Q: What chemical problem does this site on a bacterial HAD family hydrolase pose?

A: Its helices and loops mix aromatic and aliphatic side chains with charges and hydroxyls. A binder has to cover the oily parts while compensating any polar group it takes away from water. All structures and binding outcomes here are computer predictions, not measurements.

Q: The target sequence is: MHKFQSRPKAVLFDMDGVIIDSMPYHFIAWFETLKPMGVKVNSFDVYSREGENWRKTIADLLKRSKLEYCKKEIDRILPEKQRLFKKYFKRFIFKGTLETLCCLKKKGYLLGLVTGTYADSIKSVLPGDMYKLFDCIVSGDSTKHGKPHPEPYLTAAKKLNLKPKECAVVENSPLGTQSAKRAGMFCVAITSSLPVEYLKRADIIIDDIIELQKLFCGRH

The starting design, a 65-residue minibinder, is: MDDEEELKALKKLAERFGDIIEDLLQQYLKAKKSGADPSEARFYEKQFRTLKRWYREILKEEEKE

Co-folded model of the target and the binder:
């Protein structure tokens, strides 16, 4: 049994790897985009950096590969990656997600969605009945800094008129977990994408999104 | 499924998806043999299971065509 110092008023969700099992398609899209450029990327590179600003990720991968490209060539990377992601994407919602979100809403929690995905893409990957459950959405293009910077989660708290200590975060990544903790929030990490060893900064680690019902909807 | 059967499944997937599958397979085998960081092997094992599900969905899509 966990203890909240004060019960949260909102639950802020990452999208990729928490609601949507989309990380394989992000990896495939990045791998195929970067291969003709001579940049090797493996699944761990993509999964461990989830939530980070893409330009920072690319800059680090280019430096690691000792490759240089001009701004015009770098600017073409994300559009190509997005094209390939859309080409391969099959929507897989983690089992029990809609039920869990509905349970939290019935219990009076405000729900926030906080994602590195750009606003124009969120509706294409998130089912409309889940989209409607979120009281605020923070997209990747609506913040200056990506994870692990606390800005994405702090922005969500501000949109909900809540203090950070009144928010709990559900994440699947080390950078997202770090972002939540830097924001001063309680963090629940899900092992959907990475094993426990990479999620140790979280306050609680769970294996399945359905477990949030016991955590937030059960008795204290 | 034992390790050898999972390896056969990964190799069949590599025939269909080329460099992506082969790279993931080689990383899994390397992590399995090294044993230096058990979390790395667990990560690639989970990736194998996810890829099997993804492959089945791609196969279904191709059959509808």
């Amino acid at each position: 049994m966990h203890k909240f110092q004060s019960r949260p008023k909102a639950v802020l969700f990452d999208m990729d790897g928490v609601i949507i099992d989309s990380m394989p398609y992000h990896f495939i899209a990045w791998f195929e985009t970067l291969k003709p450029m001579g940049v090797k990327v493996n699944s761990f590179d993509v999964y461990s950096r989830e939530g980070e600003n893409w330009r920072k990720t690319i800059a680090d991968l280019l430096k690691r590969s000792k490759l240089e490209y001009c701004k015009k060539e770098i600017d073409r990377i994300l559009p190509e990656k997005q094209r390939l992601f859309k080409k391969y994407f099959k929507r897989f919602i983690f089992k029990g997600t809609l039920e869990t979100l509905c349970c939290l809403k019935k219990k009076g929690y405000l729900l926030g969605l906080v994602t590195g995905t750009y606003a124009d893409s969120i509706k294409s990957v998130l089912p409309g009945d889940m989209y409607k459950l979120f009281d605020c959405i923070v997209s990747g293009d609506s913040t200056k800094h990506g994870k692990p910077h606390p800005e994405p989660y702090l922005t969500a708290a501000k949109k909900l008129n809540l203090k950070p200590k009144e928010c709990a975060v559900v994440e699947n990544s080390p950078l997202g977990t770090q972002s939540a903790k830097r924001a001063g929030m309680f963090c629940v990490a899900i092992t959907s994408s990475l094993p426990v060893e990479y999620l140790k900064r979280a306050d609680i680690i769970i294996d399945d999104i359905i477990e949030l019902q016991k955590l937030f909807c059960g008795r204290h | 499924m034992d390790d050898e059967e999972e390896l056969k499944a990964l190799k069949k997937l590599a025939e269909r998806f080329g460099d992506i599958i082969e790279d993931l397979l080689q990383q899994y085998l390397k992590a399995k043999k090294s044993g230096a960081d058990p979390s790395e092997a667990r990560f690639y094992e989970k990736q194998f299971r996810t890829l099997k599900r993804w492959y089945r969905e791609i196969l279904k899509e191709e059959e509808k065509e």

The first mutant changes binder aspartate 19 to isoleucine, phenylalanine 43 to leucine, tyrosine 44 to asparagine and glutamate 57 to methionine. How does it compare with the reference, the best design so far?

A: The set is predicted to be damaging. Position 19 lies in the first helix and the others in the second, but neither design has a reliable placement on the target, so contacts cannot explain the result. The start remains the reference.

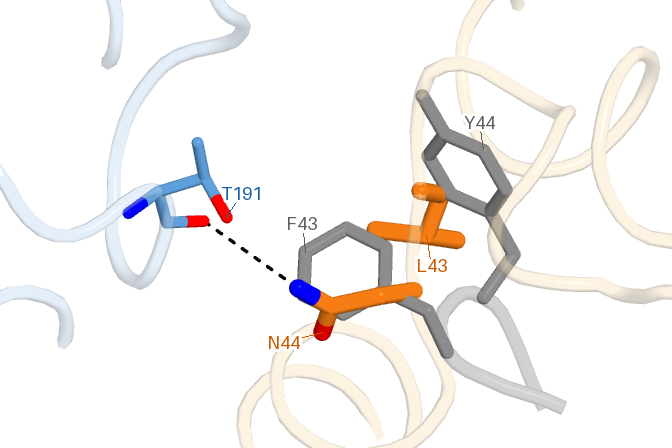
Phenylalanine 43 to leucine and tyrosine 44 to asparagine near target Thr191, with the old binder overlaid on the new pose; old side chains are gray, new ones orange and target residues blue. Only one of the repeated predictions is pictured each time, with dashes for its possible hydrogen bonds; the text goes by what most predictions agree on, which may be fewer bonds.

Q: What about threonine 50 to valine, in the second helix?

A: This is predicted to be tolerated, with essentially no change. A methyl replaces a hydroxyl, the binding mode stays uncertain, and the mutation is not kept.

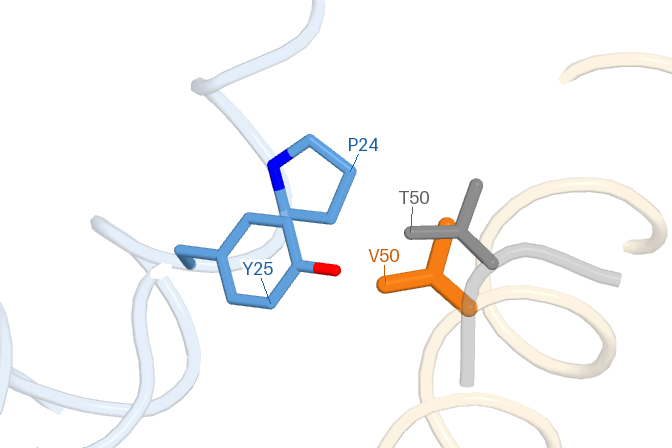
Threonine 50 to valine near target Pro24 and Tyr25, with the old binder overlaid on the new pose.

Q: And tryptophan 54 to histidine, along the same helix?

A: The modelled interaction gets much stronger. The binder now has a well-defined placement, with His54 hydrogen bonding to target Asp21 and Tyr25 and resting against them, Pro24 and Phe92. The smaller ring, able to donate and accept hydrogen bonds, probably suits this partly polar spot better than a bulky indole. This becomes the reference.

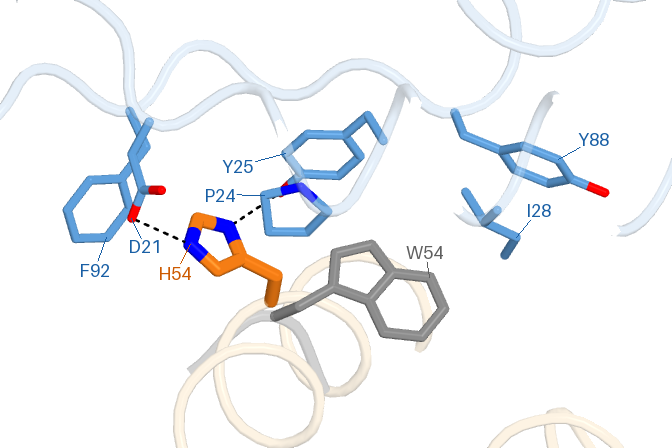
Tryptophan 54 to histidine, with target Asp21, Pro24, Tyr25 and Phe92.

Q: What follows from aspartate 37 to lysine, serine 39 to isoleucine, phenylalanine 43 to leucine and isoleucine 58 to valine?

A: They are expected to reduce affinity. The binder shifts, and both loop position 37 and nearby position 39 lose their hydrogen bonds to target Tyr198, although Ile39 lies against that ring. Leu43 gives up target Pro195, and Val58 trades Tyr25 and Tyr88 for Lys90. No single mutation can be blamed, and none is kept.

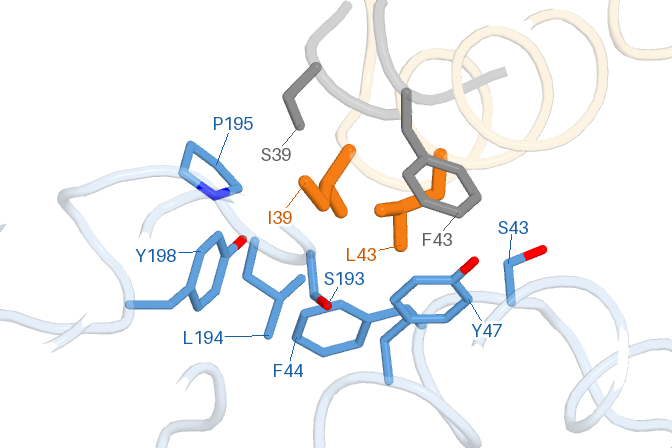
Phenylalanine 43 to leucine and serine 39 to isoleucine near target Phe44, Tyr47, Pro195 and Tyr198, with the old binder overlaid on the new pose.

Q: How does phenylalanine 43 to asparagine do alone?

A: It is computed to be unfavorable. Phe43 nestles among target Ser43, Phe44, Tyr47, Leu194 and Pro195, whereas Asn43 touches only Pro195 and Tyr198. Hydrogen bonds from binder Asp37, Lys46 and Gln47 also disappear. A short amide probably fills this largely hydrophobic patch poorly, and Phe43 stays.

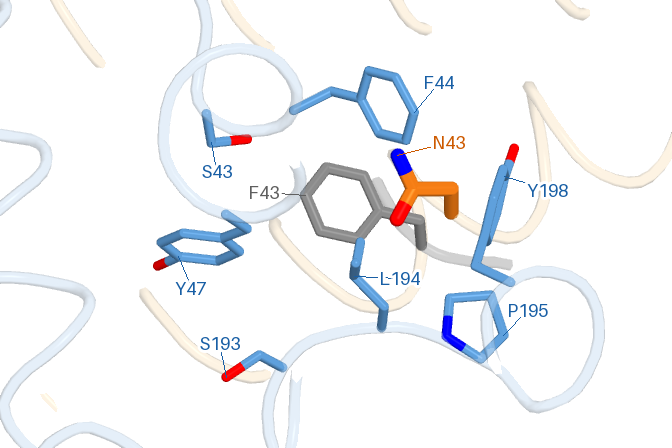
Phenylalanine 43 to asparagine, with target Ser43, Phe44, Tyr47, Leu194, Pro195 and Tyr198.

Q: What about histidine 54 to serine?

A: The modelled interaction gets weaker. Serine still touches target Tyr25 but loses the hydrogen bonds to it and Asp21, along with the packing against Pro24 and Phe92. It seems too short to do the ring's work, despite new contacts from its neighbours. His54 stays.

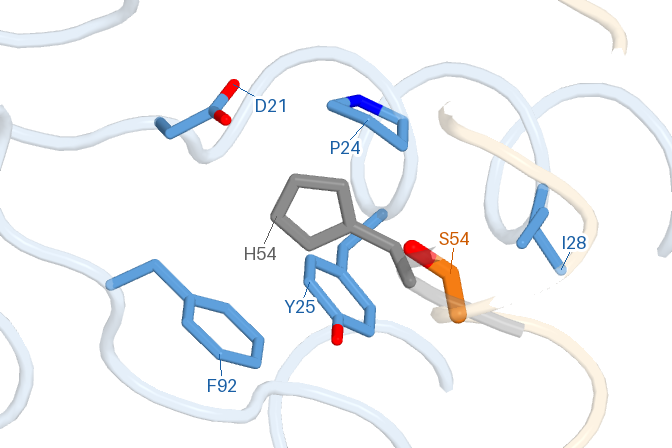
Histidine 54 to serine, with target Asp21, Pro24, Tyr25 and Phe92.

Q: And serine 39 to alanine with glutamate 62 to isoleucine?

A: The pair is predicted to be advantageous. Ala39 keeps contact with target Glu197 and packs against Tyr198 in place of hydrogen bonding to it. Position 62, late in the second helix, has no lasting contact either way. In the first helix, Leu13 and Arg16 gain contacts while Asp19 loses its own. Alanine may stabilize the second helix, but the contacts offer no clear explanation. Both mutations enter the reference.

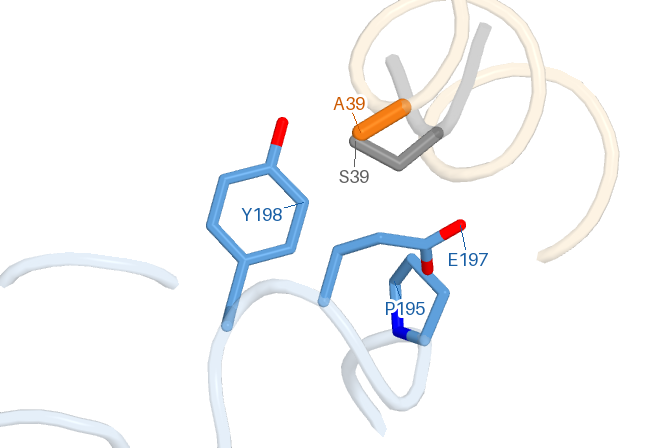
Serine 39 to alanine, with target Pro195, Glu197 and Tyr198.

Q: What happens with lysine 12 to glutamate, phenylalanine 43 to histidine and glutamine 47 to isoleucine?

A: Together they are expected to enhance affinity. Lys12, in the first helix, only grazes target Tyr88; Glu12 hydrogen bonds to it and forms a salt bridge with Lys87. His43 retains most of the phenylalanine's packing and adds hydrogen bonds to target Ser43 and the backbone of Phe44 and Ser193. Ile47 gives up glutamine's hydrogen bonds but lies against target Ser43, Tyr47 and Ser193. Complementary charge and a polar ring plausibly both help, though their shares are unknown. All three carry forward.

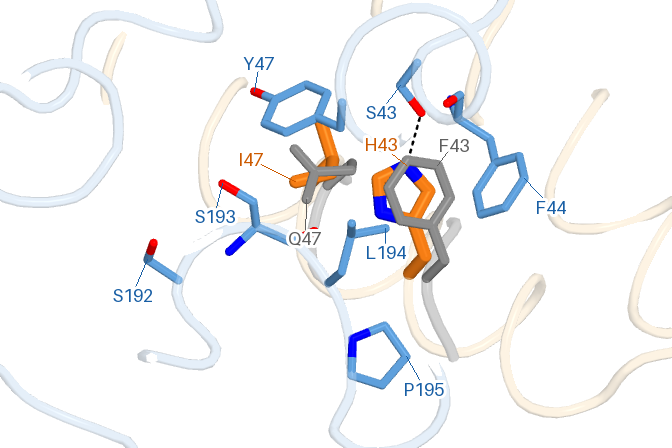
Phenylalanine 43 to histidine and glutamine 47 to isoleucine, with target Ser43, Phe44, Tyr47, Ser193 and Leu194.

Q: How about glutamate 12 to arginine with histidine 54 to glutamine?

A: This is computed to be strongly unfavorable. Arg12 puts positive charge beside target Lys87, replacing the salt bridge, and loses Tyr88. Gln54 still hydrogen bonds to target Asp21 and Tyr25 but no longer packs against Asp21 or Pro24. Repulsion and the missing ring could each contribute, and the reference stands.

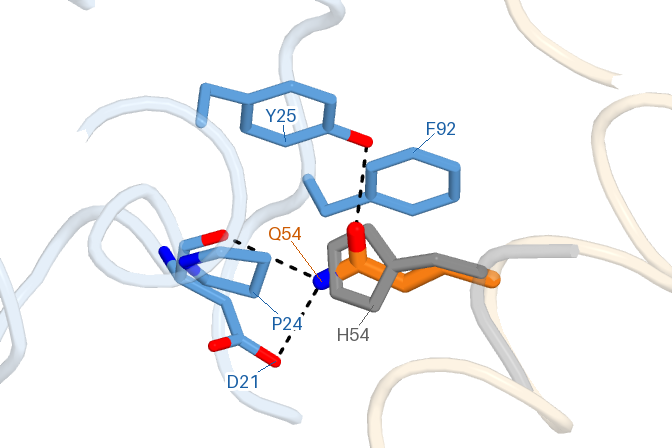
Histidine 54 to glutamine, with target Asp21, Pro24, Tyr25 and Phe92.

Q: And glutamate 40 to histidine, isoleucine 47 to leucine and glutamate 57 to leucine, all in the second helix?

A: The combination is predicted to be damaging. His40 gains target Phe44 and hydrogen bonds to Tyr198, which glutamate only brushes. Leu47 loses target Ser193, and position 57 touches Phe92 as before. Binder Glu12, Asp37 and His43 each lose hydrogen bonding, which may outweigh the local gain. None of these mutations is kept.

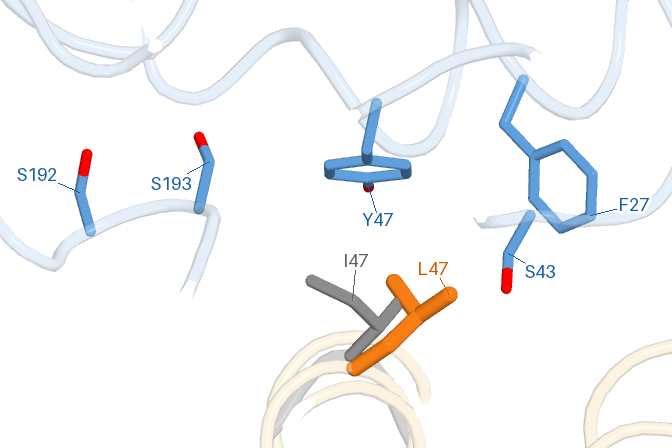
Isoleucine 47 to leucine, with target Ser43, Tyr47 and Ser193.

Q: What do isoleucine 20 to leucine and glutamate 40 to leucine do?

A: The modelled interaction gets stronger. Leu20, in the first helix, covers the same target Phe27, Ile28 and Phe31 as isoleucine. Leu40 adds packing against target Phe44 and a backbone hydrogen bond to Tyr198. His40 also reaches those residues in the previous mutant, so these contacts alone guarantee nothing; leucine's shape or helix preference may matter at either position. Both join the reference.

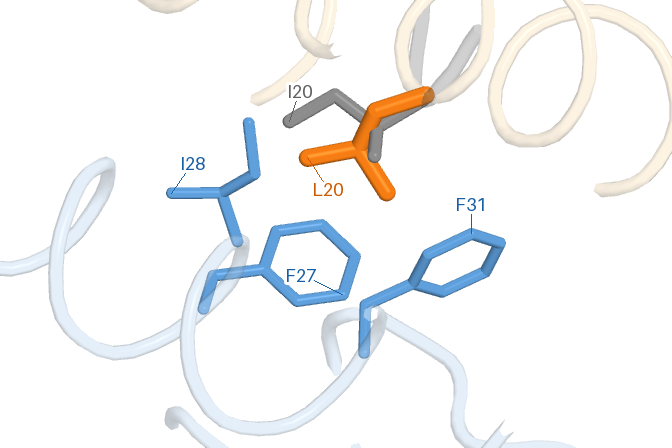
Isoleucine 20 to leucine, with target Phe27, Ile28 and Phe31.

Q: What about glutamate 12 to valine, phenylalanine 17 to lysine, arginine 42 to tryptophan and histidine 43 to aspartate?

A: These are expected to reduce affinity sharply. No dependable binding mode remains. In the reference, Glu12 and Arg42 pair with target Lys87 and Glu197, while Phe17 covers Pro24, Tyr25 and Ile28. Removing those charge pairs while placing charges at the packing positions 17 and 43 probably disrupts both helices' contacts. The reference is unchanged.

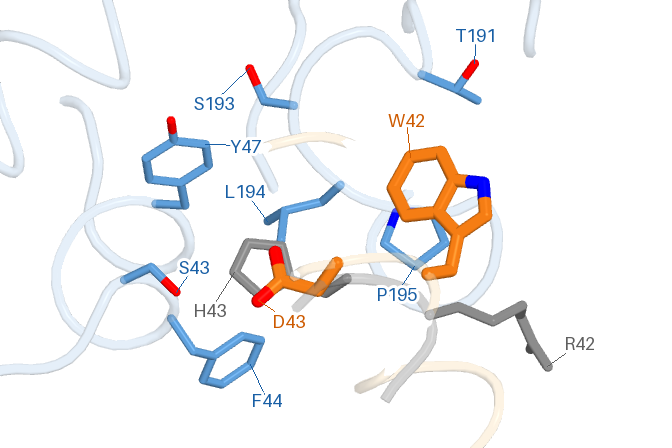
Histidine 43 to aspartate and arginine 42 to tryptophan, with target Ser43, Phe44, Tyr47 and Leu194.

Q: And leucine 10 to isoleucine, leucine 20 to glutamate, aspartate 23 to glutamine and histidine 43 to tyrosine?

A: They are predicted to be severely damaging. The placement again becomes uncertain. Leu10 touches target Lys90 in the reference, and Asp23 pairs with Lys40, a salt bridge glutamine cannot make. Glu20 would bring charge to a hydrophobic patch, and Tyr43 may be too long for histidine's niche. These causes cannot be separated, and the set is dropped.

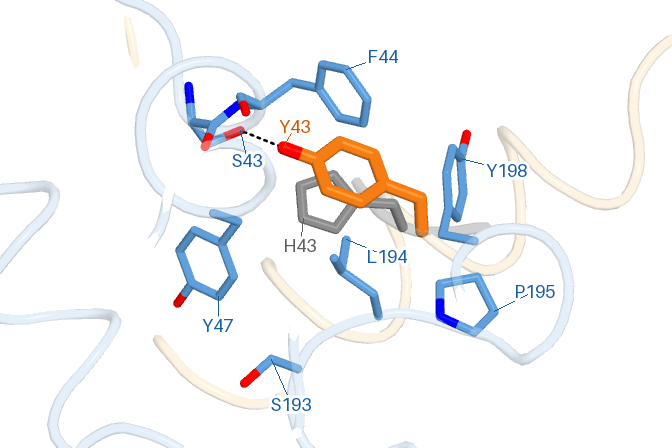
Histidine 43 to tyrosine, with target Ser43, Phe44, Tyr47, Ser193 and Leu194.

Q: How does the first helix take alanine 9 to isoleucine, arginine 16 to lysine, phenylalanine 17 to leucine and leucine 24 to threonine?

A: The set is computed to be favorable. Ile9 packs against target Lys87 and Tyr88, which alanine scarcely reaches. Lys16 preserves the Glu32 salt bridge and Ile28 contact while adding Tyr88. Leu17 keeps only Ile28, and position 24 stays marginal. Fuller coverage of Tyr88 may offset the loss of phenylalanine's ring. All four pass into the reference.

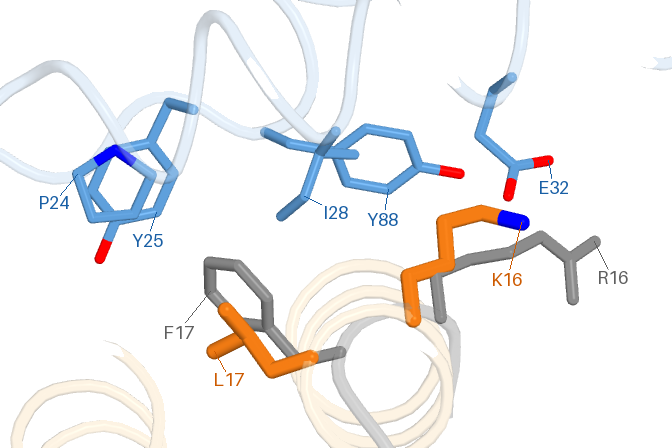
Arginine 16 to lysine and phenylalanine 17 to leucine, with target Pro24, Tyr25, Ile28, Glu32 and Tyr88.

Q: What about threonine 24 to isoleucine, tyrosine 44 to histidine, isoleucine 47 to alanine and leucine 51 to arginine?

A: The modelled interaction gets much weaker. Position 24 remains peripheral, but His44 loses the tyrosine's hydrogen bond to target Asn42 and its packing on Phe44. Ala47 no longer reaches target Tyr47, and Arg51 keeps Phe27 but loses Pro24. Thinner packing along the second helix is a likely cause, and the mutations are discarded.

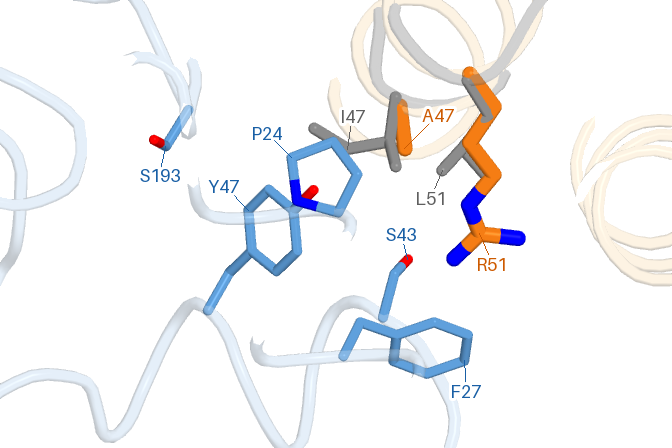
Leucine 51 to arginine and isoleucine 47 to alanine, with target Pro24, Phe27, Ser43 and Tyr47.

Q: Which design is best overall?

A: The reference that gains Ile9, Lys16, Leu17 and Thr24 has a confidently modelled interface and is predicted to bind far better than the start. Its sequence is: MDDEEELKILKELAEKLGDLIEDTLQQYLKAKKSGADPALARHYEKIFRTLKRHYREILKEIEKE

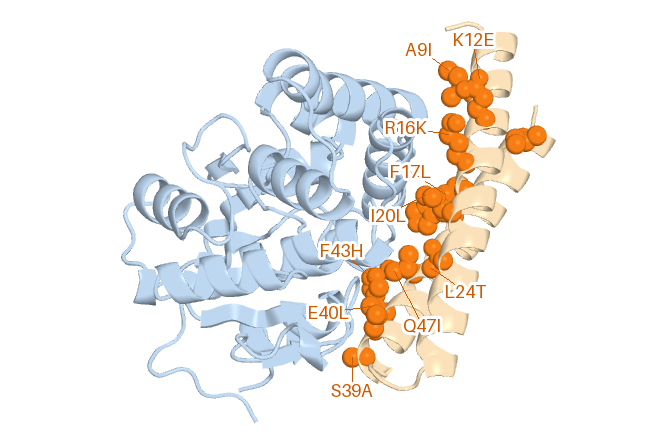
The final complex, with the target pale blue, the binder pale orange and side chains that differ from the start as orange spheres.

Q: What does this target want from a binder?

A: The predictions favor compact rings that both pack and hydrogen bond: binder His54 at target Asp21 and Tyr25, and His43 among target Ser43, Phe44, Tyr47 and Leu194. Position 54 has the clearest evidence, since histidine outperforms tryptophan and serine in single mutations.

With support mostly from grouped mutations, they also favor aliphatic side chains at binder positions 9, 17, 20, 40, 47 and 51, and Tyr44 beside target Asn42. Binder Glu12, Lys16, Asp23, Arg42 and Arg53 supply opposite charges for target Lys87, Glu32, Lys40, Glu197 and Asp21, respectively.

They argue against short polar side chains at binder positions 43 and 54 and, less directly, against positive charge near target Lys87, charges on the hydrophobic patches, and trimming the side chains that cover target Phe44 and Tyr47.